# Fitting a nanobody to a Fusobacterium exonuclease

This site on a Fusobacterium exonuclease posed a problem of mixed chemistry. Lysines and arginines lay among aromatic and aliphatic side chains, across both loops and helices. A binder had to cover the nonpolar surface without stranding charged groups away from water or a partner. All structures and outcomes here were predicted by computation, and none was checked by experiment.

Target sequence: MKILYLDTETTGLTYRSTIIQLAAIVEIDGEIKETINLYCAPFPDSDISEEALSITKFTREEIFQFDSPQVVCQTFTQILGKYVDKYNKNDKFIVIGHNVKFDLDMLRNWAYRCNERFIASYIDFKNEFDTLAFTKCLKILGRLPQTENNKLETLCQAFQIPLENAHNALADTIAAKDLYHYLQNK

Starting nanobody (VHH): QVQLVESGGGLVQAGGSLRLSCTASGRTFGIKDMAWFRQAPGKERDRVSAIDWDTGTTWYHDSVKGRFTISRDNAKNTVYLQMNSLKPEDTAVYYCAAVAEDEDDPPDVDVYWGQGTQVTVSS

A model of the two together, with the target as the first chain:
């Protein structure tokens, strides 16, 4: 089974927002193969929320110094292409993350704006595994203790999962992967 | 749905040339990539060449570089494979493939295959 653990940092929460950090971990048949951590400049017409930047600790000046979206997108898809045969429509990554539908919607829109038409050949956009949704289910079934909320930070603290540097996409990707493995055993 | 029809196969002497064609019909608007594959008896199907439908960027298997050229005519929804300096090792059934975006939301991709055309290279 091919798994892509995924998290993004973005300039906001709307369709006019864009990805500024794209982090992922490639796992093939239970073995970690590669860690992806890419930094991306906004498109010229992207909305940039100052609240979003303050959370990520990026400055406006820093994000415009990152590589262009087109270069970053090409790098990302070249990495995915090492593990997936695009001529086999069933050969795709299953995406895992926390509230990961947001990241998938952002990723699809971002790839489209980069003129990358093959992203759905590598990634299953229809059958994600969301650790937020799974946590909610387990709590309803009485298999997890209640917590203050279902944010990744809160769950990691409650379940003793290391999370250094919250709101960094790579750190959050690692934490979501560890949360996924914790939840599987409940 | 996309239908692919190959033509241009046949018997040729070593050192000769053939030109394969593959024409796509049906819902061709969503085509992203077209490729040629080949399968010799008792062997797995191997990718020979591919072309990006939008950019025209090409790819070639090392065994055919410098001898084979892929090209496209987007107006006719057709790809060609010009095969020069043919060797007996090129003997195979040649298949056309297309990767196309479907109409789902979110969109997915489908992969379509032709029936194949035989290429035989004699000594």
């Amino acid at each position: 089974m091919k798994i892509l653990y995924l998290d993004t940092e973005t300039t906001g929460l709307t369709y006019r927002s864009t990805i500024i950090q794209l982090a992922a971990i490639v796992e093939i048949d239970g073995e970690i193969k590669e860690t992806i951590n890419l930094y991306c400049a906004p498109f010229p017409d992207s909305d940039i929320s100052e609240e979003a930047l303050s959370i990520t600790k990026f400055t406006r000046e820093e994000i415009f110094q990152f590589d262009s979206p087109q270069v970053v997108c090409q790098t990302f898809t070249q990495i995915l292409g090492k593990y997936v045969d695009k001529y086999n429509k069933n050969d795709k990554f299953i995406v895992i993350g926390h509230n990961v539908k947001f990241d998938l919607d952002m990723l699809r829109n971002w790839a489209y704006r980069c003129n990358e038409r093959f992203i759905a050949s590598y990634i299953d956009f229809k059958n994600e595994f969301d650790t937020l949704a799974f946590t909610k289910c387990l709590k309803i079934l009485g298999r997890l203790p209640q917590t203050e909320n279902n944010k990744l930070e809160t769950l990691c603290q409650a379940f003793q999962i290391p999370l250094e540097n919250a709101h960094n996409a790579l750190a959050d990707t690692i934490a979501a992967k560890d949360l996924y493995h914790y939840l599987q055993n409940k | 749905q996309v239908q692919l029809v190959e033509s241009g196969g046949g018997l040729v002497q070593a050192g000769g040339s053939l030109r394969l064609s593959c024409t796509a019909s049906g819902r061709t608007f969503g085509i992203k990539d077209m490729a040629w594959f080949r399968q010799a008896p008792g062997k797995e199907r191997d990718r020979v060449s591919a072309i990006d439908w939008d950019t025209g960027t090409t790819w070639y298997h090392d065994s055919v570089k410098g001898r084979f050229t892929i090209s496209r005519d987007n107006a006719k929804n057709t790809v060609y494979l010009q095969m020069n300096s043919l060797k007996p090792e090129d003997t195979a059934v040649y298949y056309c493939a297309a990767v196309a975006e479907d109409e789902d939301d979110p969109p997915d991709v489908d992969v379509y295959w032709g029936q194949g055309t035989q290429v035989t290279v004699s000594s």

Residues are numbered sequentially along each chain, not by an antibody scheme. At the start, the binder's CDR1, framework and CDR3 gathered around target Y87, CDR1 also lay against target F118, and several binder aspartates paired with nearby basic residues. Each mutant was made from the running best, initially this starting design, and compared with it. Every swap was in the binder.

## 1. D52->E and P107->I

D52, in CDR2, only grazed target F118, while P107, in CDR3, made a backbone hydrogen bond to target R108. The mutant performed about the same in silico, and neither swap was kept.

E52 reached farther onto F118, and I107 lay against R108 without the hydrogen bond. The extra contact may simply have offset the lost bond.

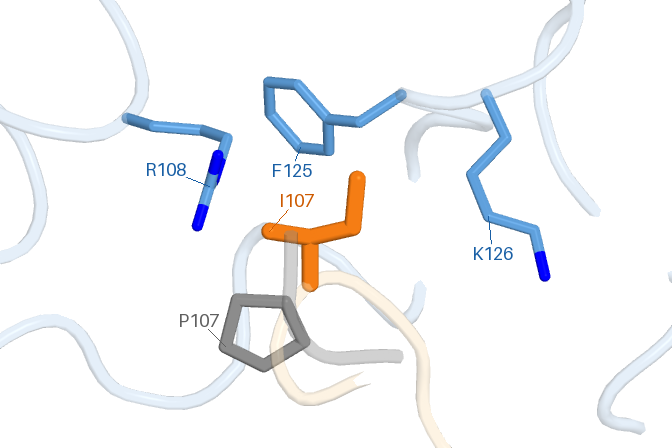
Binder P107->I near target R108, F125 and K126, with the old side chain in gray, the new one in orange and target residues in blue. In every panel, a dashed line is a polar contact in that particular model; the text goes by what most predictions agree on, which may be fewer bonds.

## 2. K32->L, D52->N and D108->Y

K32, in CDR1, rested against target R117 and F118, bringing its positive charge close to the arginine's. D52 brushed target F118, and D108, in CDR3, formed a salt bridge with target K92. The mutant was a far poorer predicted binder and was discarded.

The model could not place it reliably, so there were no new contacts to interpret. Removing acids opposite a basic surface might have hurt, but no single swap could be blamed.

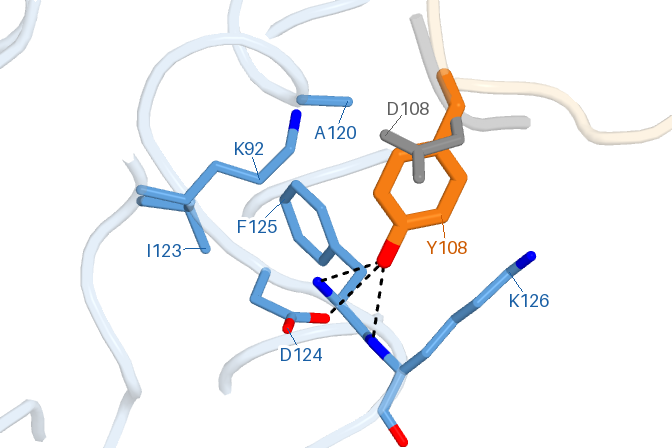
Binder D108->Y, with target K92, A120, I123, D124, F125 and K126.

## 3. D33->E, D104->S and D108->A

D33, in CDR1, paired with target K86, hydrogen-bonded to Y87 and touched F118. In CDR3, D104 and D108 formed salt bridges with target K126 and K92, respectively. By the model, this mutant was much less likely to bind, and the starting design stayed.

Again no dependable binding position emerged. The swaps removed two charges and lengthened a closely engaged aspartate, and any of these changes could have contributed.

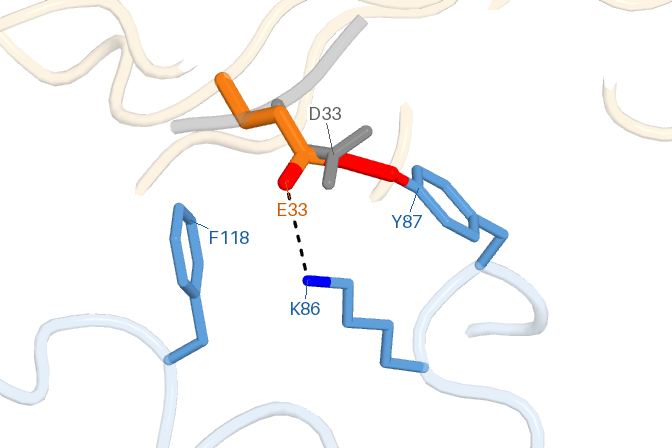
Binder D33->E beside target K86, Y87 and F118.

## 4. D108->E and V111->I

D108 paired with target K92, and V111, late in CDR3, sat against target Y87 and K89. Each swap added just one carbon, preserving charge or hydrophobicity. The mutant was expected to be a much weaker binder and was dropped.

Its placement was too uncertain to explain the loss. The starting interface may have had little tolerance for extra length at one or both positions.

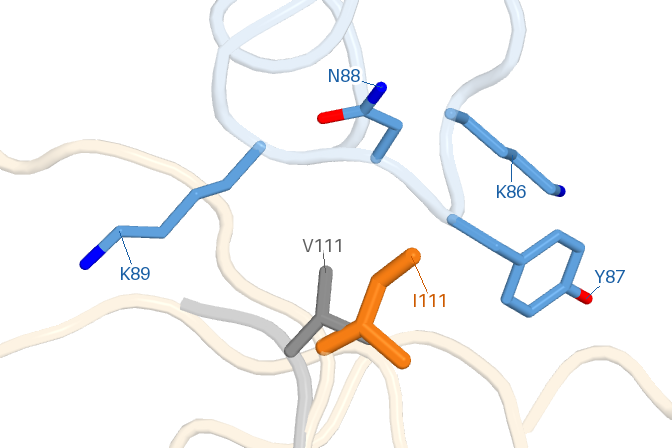
Binder V111->I near target K86, Y87, N88 and K89, with the mutant laid onto the earlier design's pose.

## 5. D104->S and P107->F

D104 held a salt bridge to target K126, and P107 offered its backbone to target R108. This mutant outperformed the starting design by a wide margin in silico and became the running best, carrying both swaps forward.

S104 made no lasting contact, but F107 settled among target R108, I119, A120 and F125. A flat, nonpolar ring suits such a patch, since it can lie along an arginine while covering hydrophobic neighbors. Binder D108 now paired with target K126, and binder K32 and D52 gained polar contacts with target R117. The phenylalanine was the likelier source of the gain, although it was not tested alone.

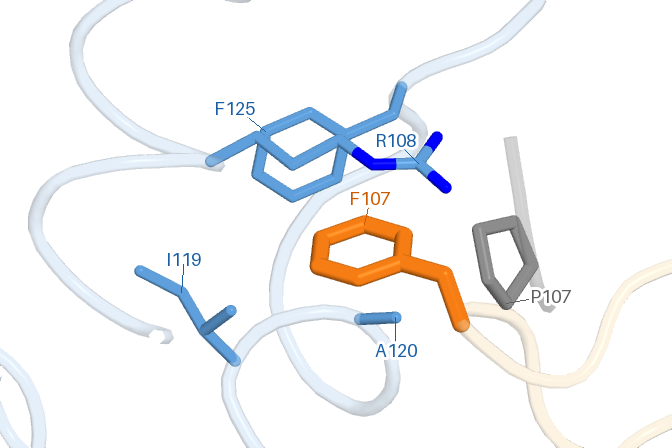
Binder P107->F among target R108, I119, A120 and F125.

## 6. V99->L and D102->S

Both positions were in CDR3, where V99 touched target Y87 and F118 and D102 had no consistent partner. The result was a poorer predicted binder, so neither swap was retained.

L99 touched K86 and F118 but no longer Y87, and S102 remained unengaged. Binder E101 gained a salt bridge to target R117, while K32 and D52 lost their polar contacts with it. Binder A97 met Y87 as D33 lost its close fit there. This rearrangement may have cost more than it returned, but the swaps' effects could not be separated.

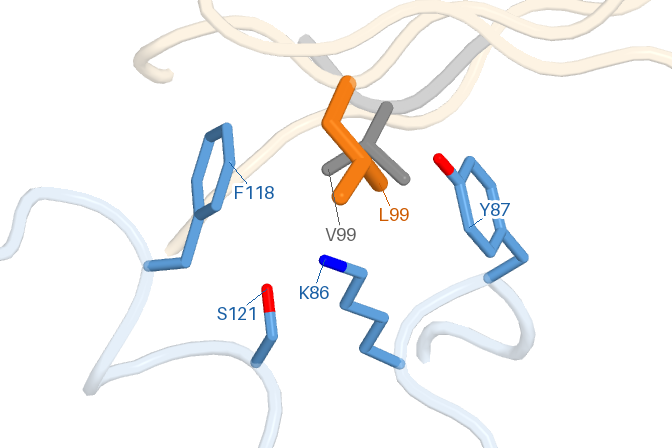
Binder V99->L, with target K86, Y87, F118 and S121.

## 7. K32->L and F107->W

K32 hydrogen-bonded with target R117 and lay against both it and F118. F107 occupied the patch formed by target R108, I119, A120 and F125. The mutant underperformed in silico, leaving the running best unchanged.

L32 kept the nonpolar contacts without the hydrogen bonds, and binder D52 lost its salt bridge to R117. W107 retained only R108, suggesting that the larger indole could not sit where the phenyl ring had.

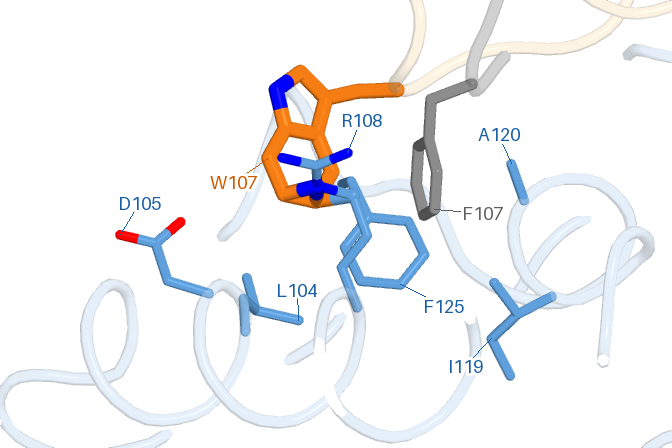
Binder F107->W near target L104, D105, R108, I119, A120 and F125.

## 8. K32->L, V99->L and D108->Y

K32 lay against target R117 and F118, hydrogen-bonding to the former, and V99 touched target Y87 and F118. D108 paired with target K92 and K126. Together these swaps gave a better predicted binder, and all three passed into the new running best.

L32 covered R117 and F118 without a like charge, L99 spanned K86, Y87 and F118, and Y108 lay against A120 and K126. The added nonpolar contact probably outweighed the lost salt bridges, including that from binder D33 to target K86. Each swap had appeared in an unsuccessful mutant, so its value apparently depended on the rest of the sequence.

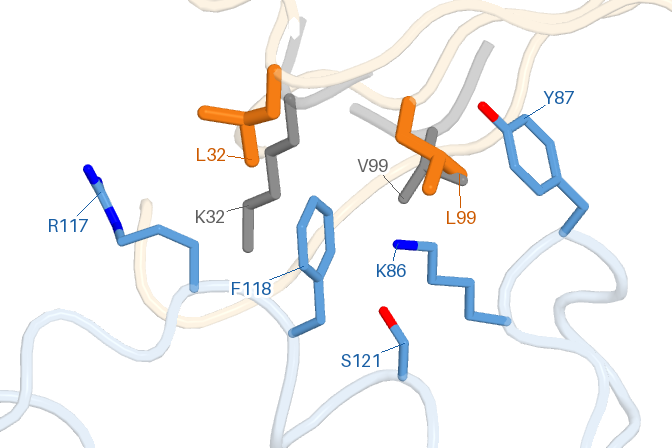
Binder V99->L and K32->L, with target K86, Y87, R117, F118 and S121.

## 9. A97->I and E101->Y

In CDR3, A97 touched target Y87 and E101 formed a salt bridge with target R117. The mutant was about as likely to bind, by the model, and was not adopted.

Despite their bulk, I97 only skimmed Y87 and Y101 hardly reached R117. Binder R47 and V111 gained contacts with target Y87 and K89, respectively. Either these compensated, or the salt bridge had mattered little.

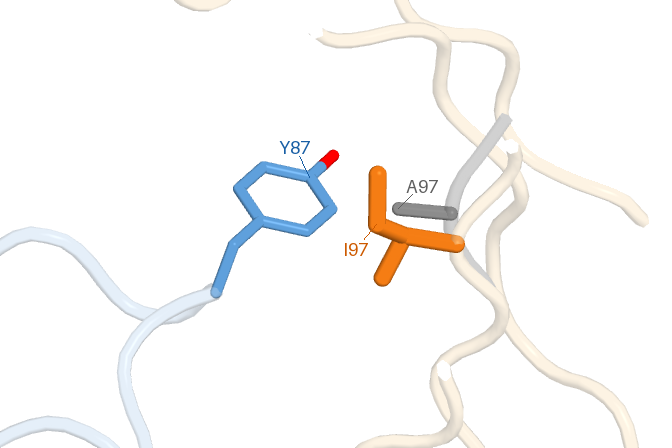
Binder A97->I next to target Y87.

## 10. F29->S and A97->V

F29, in CDR1, had no stable contact with the target, while A97 sat against target Y87. This mutant was expected to be a stronger binder and took over as the running best, with both swaps.

S29 made no regular contact either, and V97 only brushed Y87, so their own contacts did not explain the gain. Elsewhere, binder D54 gained a salt bridge to target R117, binder R47 met Y87 and binder V111 met K89. An indirect adjustment of the loops was plausible.

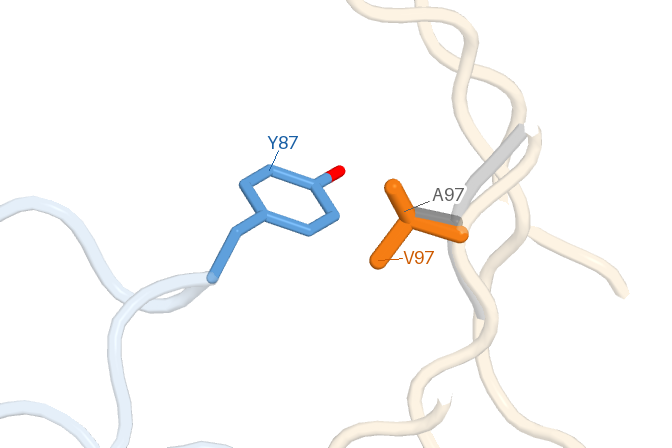
Binder A97->V next to target Y87.

## 11. L99->E, F107->W and Y108->S

L99 spanned target K86, Y87 and F118. F107 covered target R108, I119, A120 and F125, and Y108 adjoined target A120 and K126. The mutant fell far behind the running best in silico and was set aside.

E99 kept the leucine's neighbors and added a salt bridge to K86 and a hydrogen bond to target S121. W107, however, shifted to target R108, N109 and Y112, and S108 scarcely reached the tyrosine's former partners. The new polar bonds probably could not repay the lost aromatic coverage.

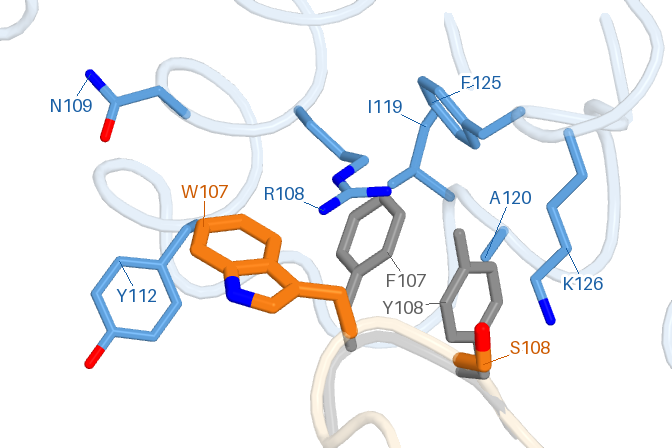
Binder F107->W and Y108->S, with target R108, N109, Y112, I119, A120, F125 and K126.

## 12. L32->F and F107->L

L32 rested on target R117 and F118, and F107 on target R108, I119, A120 and F125. Exchanging their side chains produced a far poorer predicted binder, which was not kept.

F32 found no new partners, while L107 held only R108. Binder D105 also lost its salt bridge to target R108, and binder Y108 left target A120. Leucine seemed to lack the reach and flat face needed at 107, though F32 could have shared the blame.

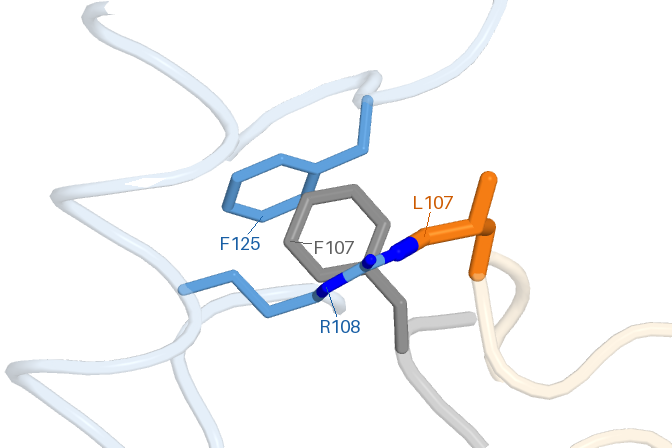
Binder F107->L near target R108 and F125, with the old binder laid onto the new pose.

## 13. D105->E and V111->N

D105, in CDR3, paired with target R108, and V111 nestled against target Y87 and K89. The model judged this mutant less likely to bind, and the running best stood.

E105 preserved the salt bridge. N111 traded the valine's nonpolar contacts for a hydrogen bond to the Y87 backbone. That trade was the likelier cost, since an amide gives up favorable bonds to water on entering an interface.

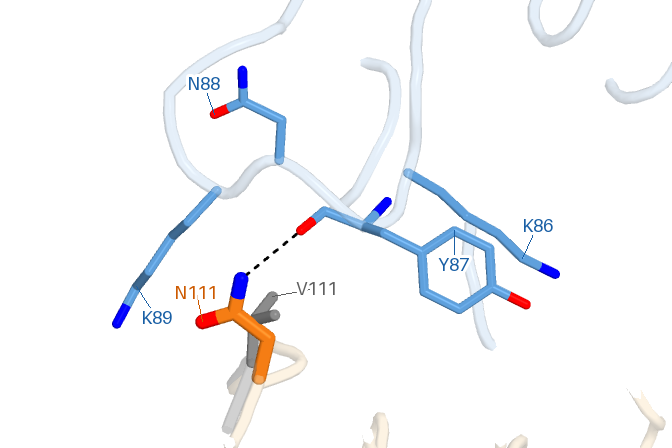
Binder V111->N beside target K86, Y87, N88 and K89.

## 14. D33->G, L99->I and F107->L

D33 hydrogen-bonded to and lay against target Y87, L99 spanned target K86, Y87 and F118, and F107 covered the hydrophobic patch beside target R108. A much weaker binder was expected from this combination, and it went no further.

G33 lost the hydrogen bond, I99 touched only Y87, and L107 reached R108 and F125 but missed I119 and A120. The binder's CDR2 region gained contacts with target K86 and Y87, apparently too little to offset thinner coverage at all three positions.

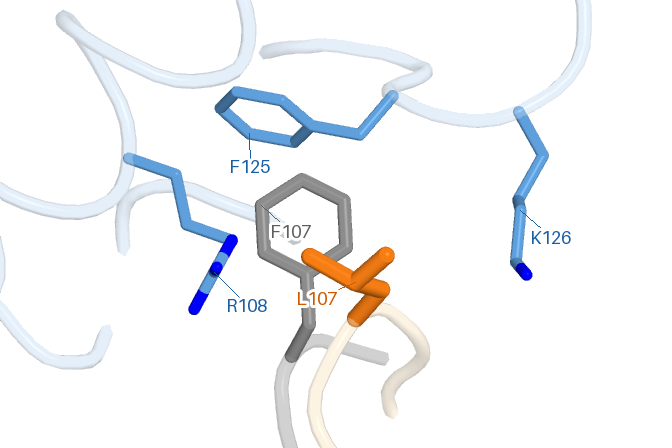
Binder F107->L near target R108, F125 and K126, with the old binder laid onto the new pose.

## 15. T57->S, L99->E and S104->D

Neither T57, in CDR2, nor S104 had a steady partner, whereas L99 touched target K86, Y87 and F118. The mutant underperformed in silico and was not carried forward.

S57 and D104 remained unengaged. E99 again kept the leucine's neighbors and paired with K86, but binder D54 lost its salt bridge to target R117 and binder V111 lost target K89. Partly burying a carboxylate between aromatic rings may have cost more than the new ion pair supplied.

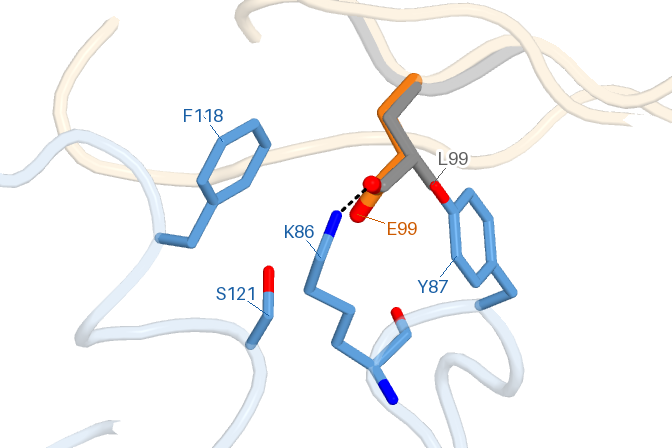
Binder L99->E among target K86, Y87, F118 and S121.

## What this target wants from a binder

The best design overall was mutant 10, carrying F29->S, K32->L, A97->V, V99->L, D104->S, P107->F and D108->Y. It was a far better predicted binder than the starting design, with a confidently modelled interface.

Final sequence: QVQLVESGGGLVQAGGSLRLSCTASGRTSGILDMAWFRQAPGKERDRVSAIDWDTGTTWYHDSVKGRFTISRDNAKNTVYLQMNSLKPEDTAVYYCVALAEDESDPFYVDVYWGQGTQVTVSS

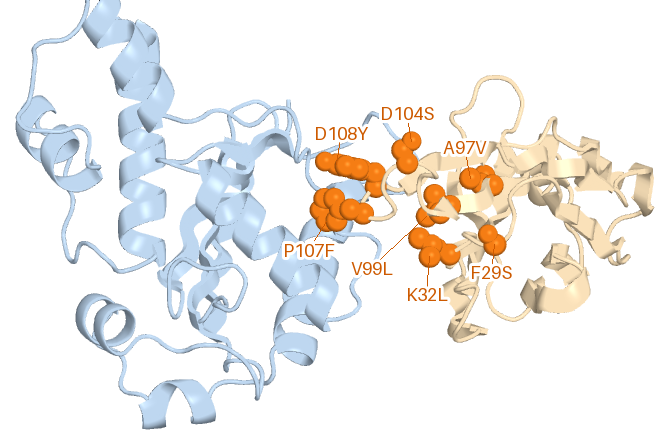
The final complex, with the target in pale blue, the binder in pale orange and side chains that differ from the start as orange spheres.

The predictions favored nonpolar coverage of two regions. Around target Y87 and F118, they favored leucines at binder 32 and 99 and valine at 111, with binder A35, F37 and R47 also enclosing Y87 and D33 hydrogen-bonding to it. On the patch of target R108, I119, A120 and F125, they favored phenylalanine at binder 107, flanked by tyrosine at 108 against target A120 and K126. Salt bridges complemented these contacts, joining binder D54 to target R117, binder D105 to target R108 and binder R47 to target D85.

The predictions disfavored mutants with tryptophan or leucine at binder 107, glutamate at 99, asparagine at 111, serine at 108 or a replacement for D33. Because swaps always came in groups, these preferences remain inferences. The broad pattern was to keep well-fitted hydrophobic side chains and avoid trading them for an extra salt bridge or hydrogen bond.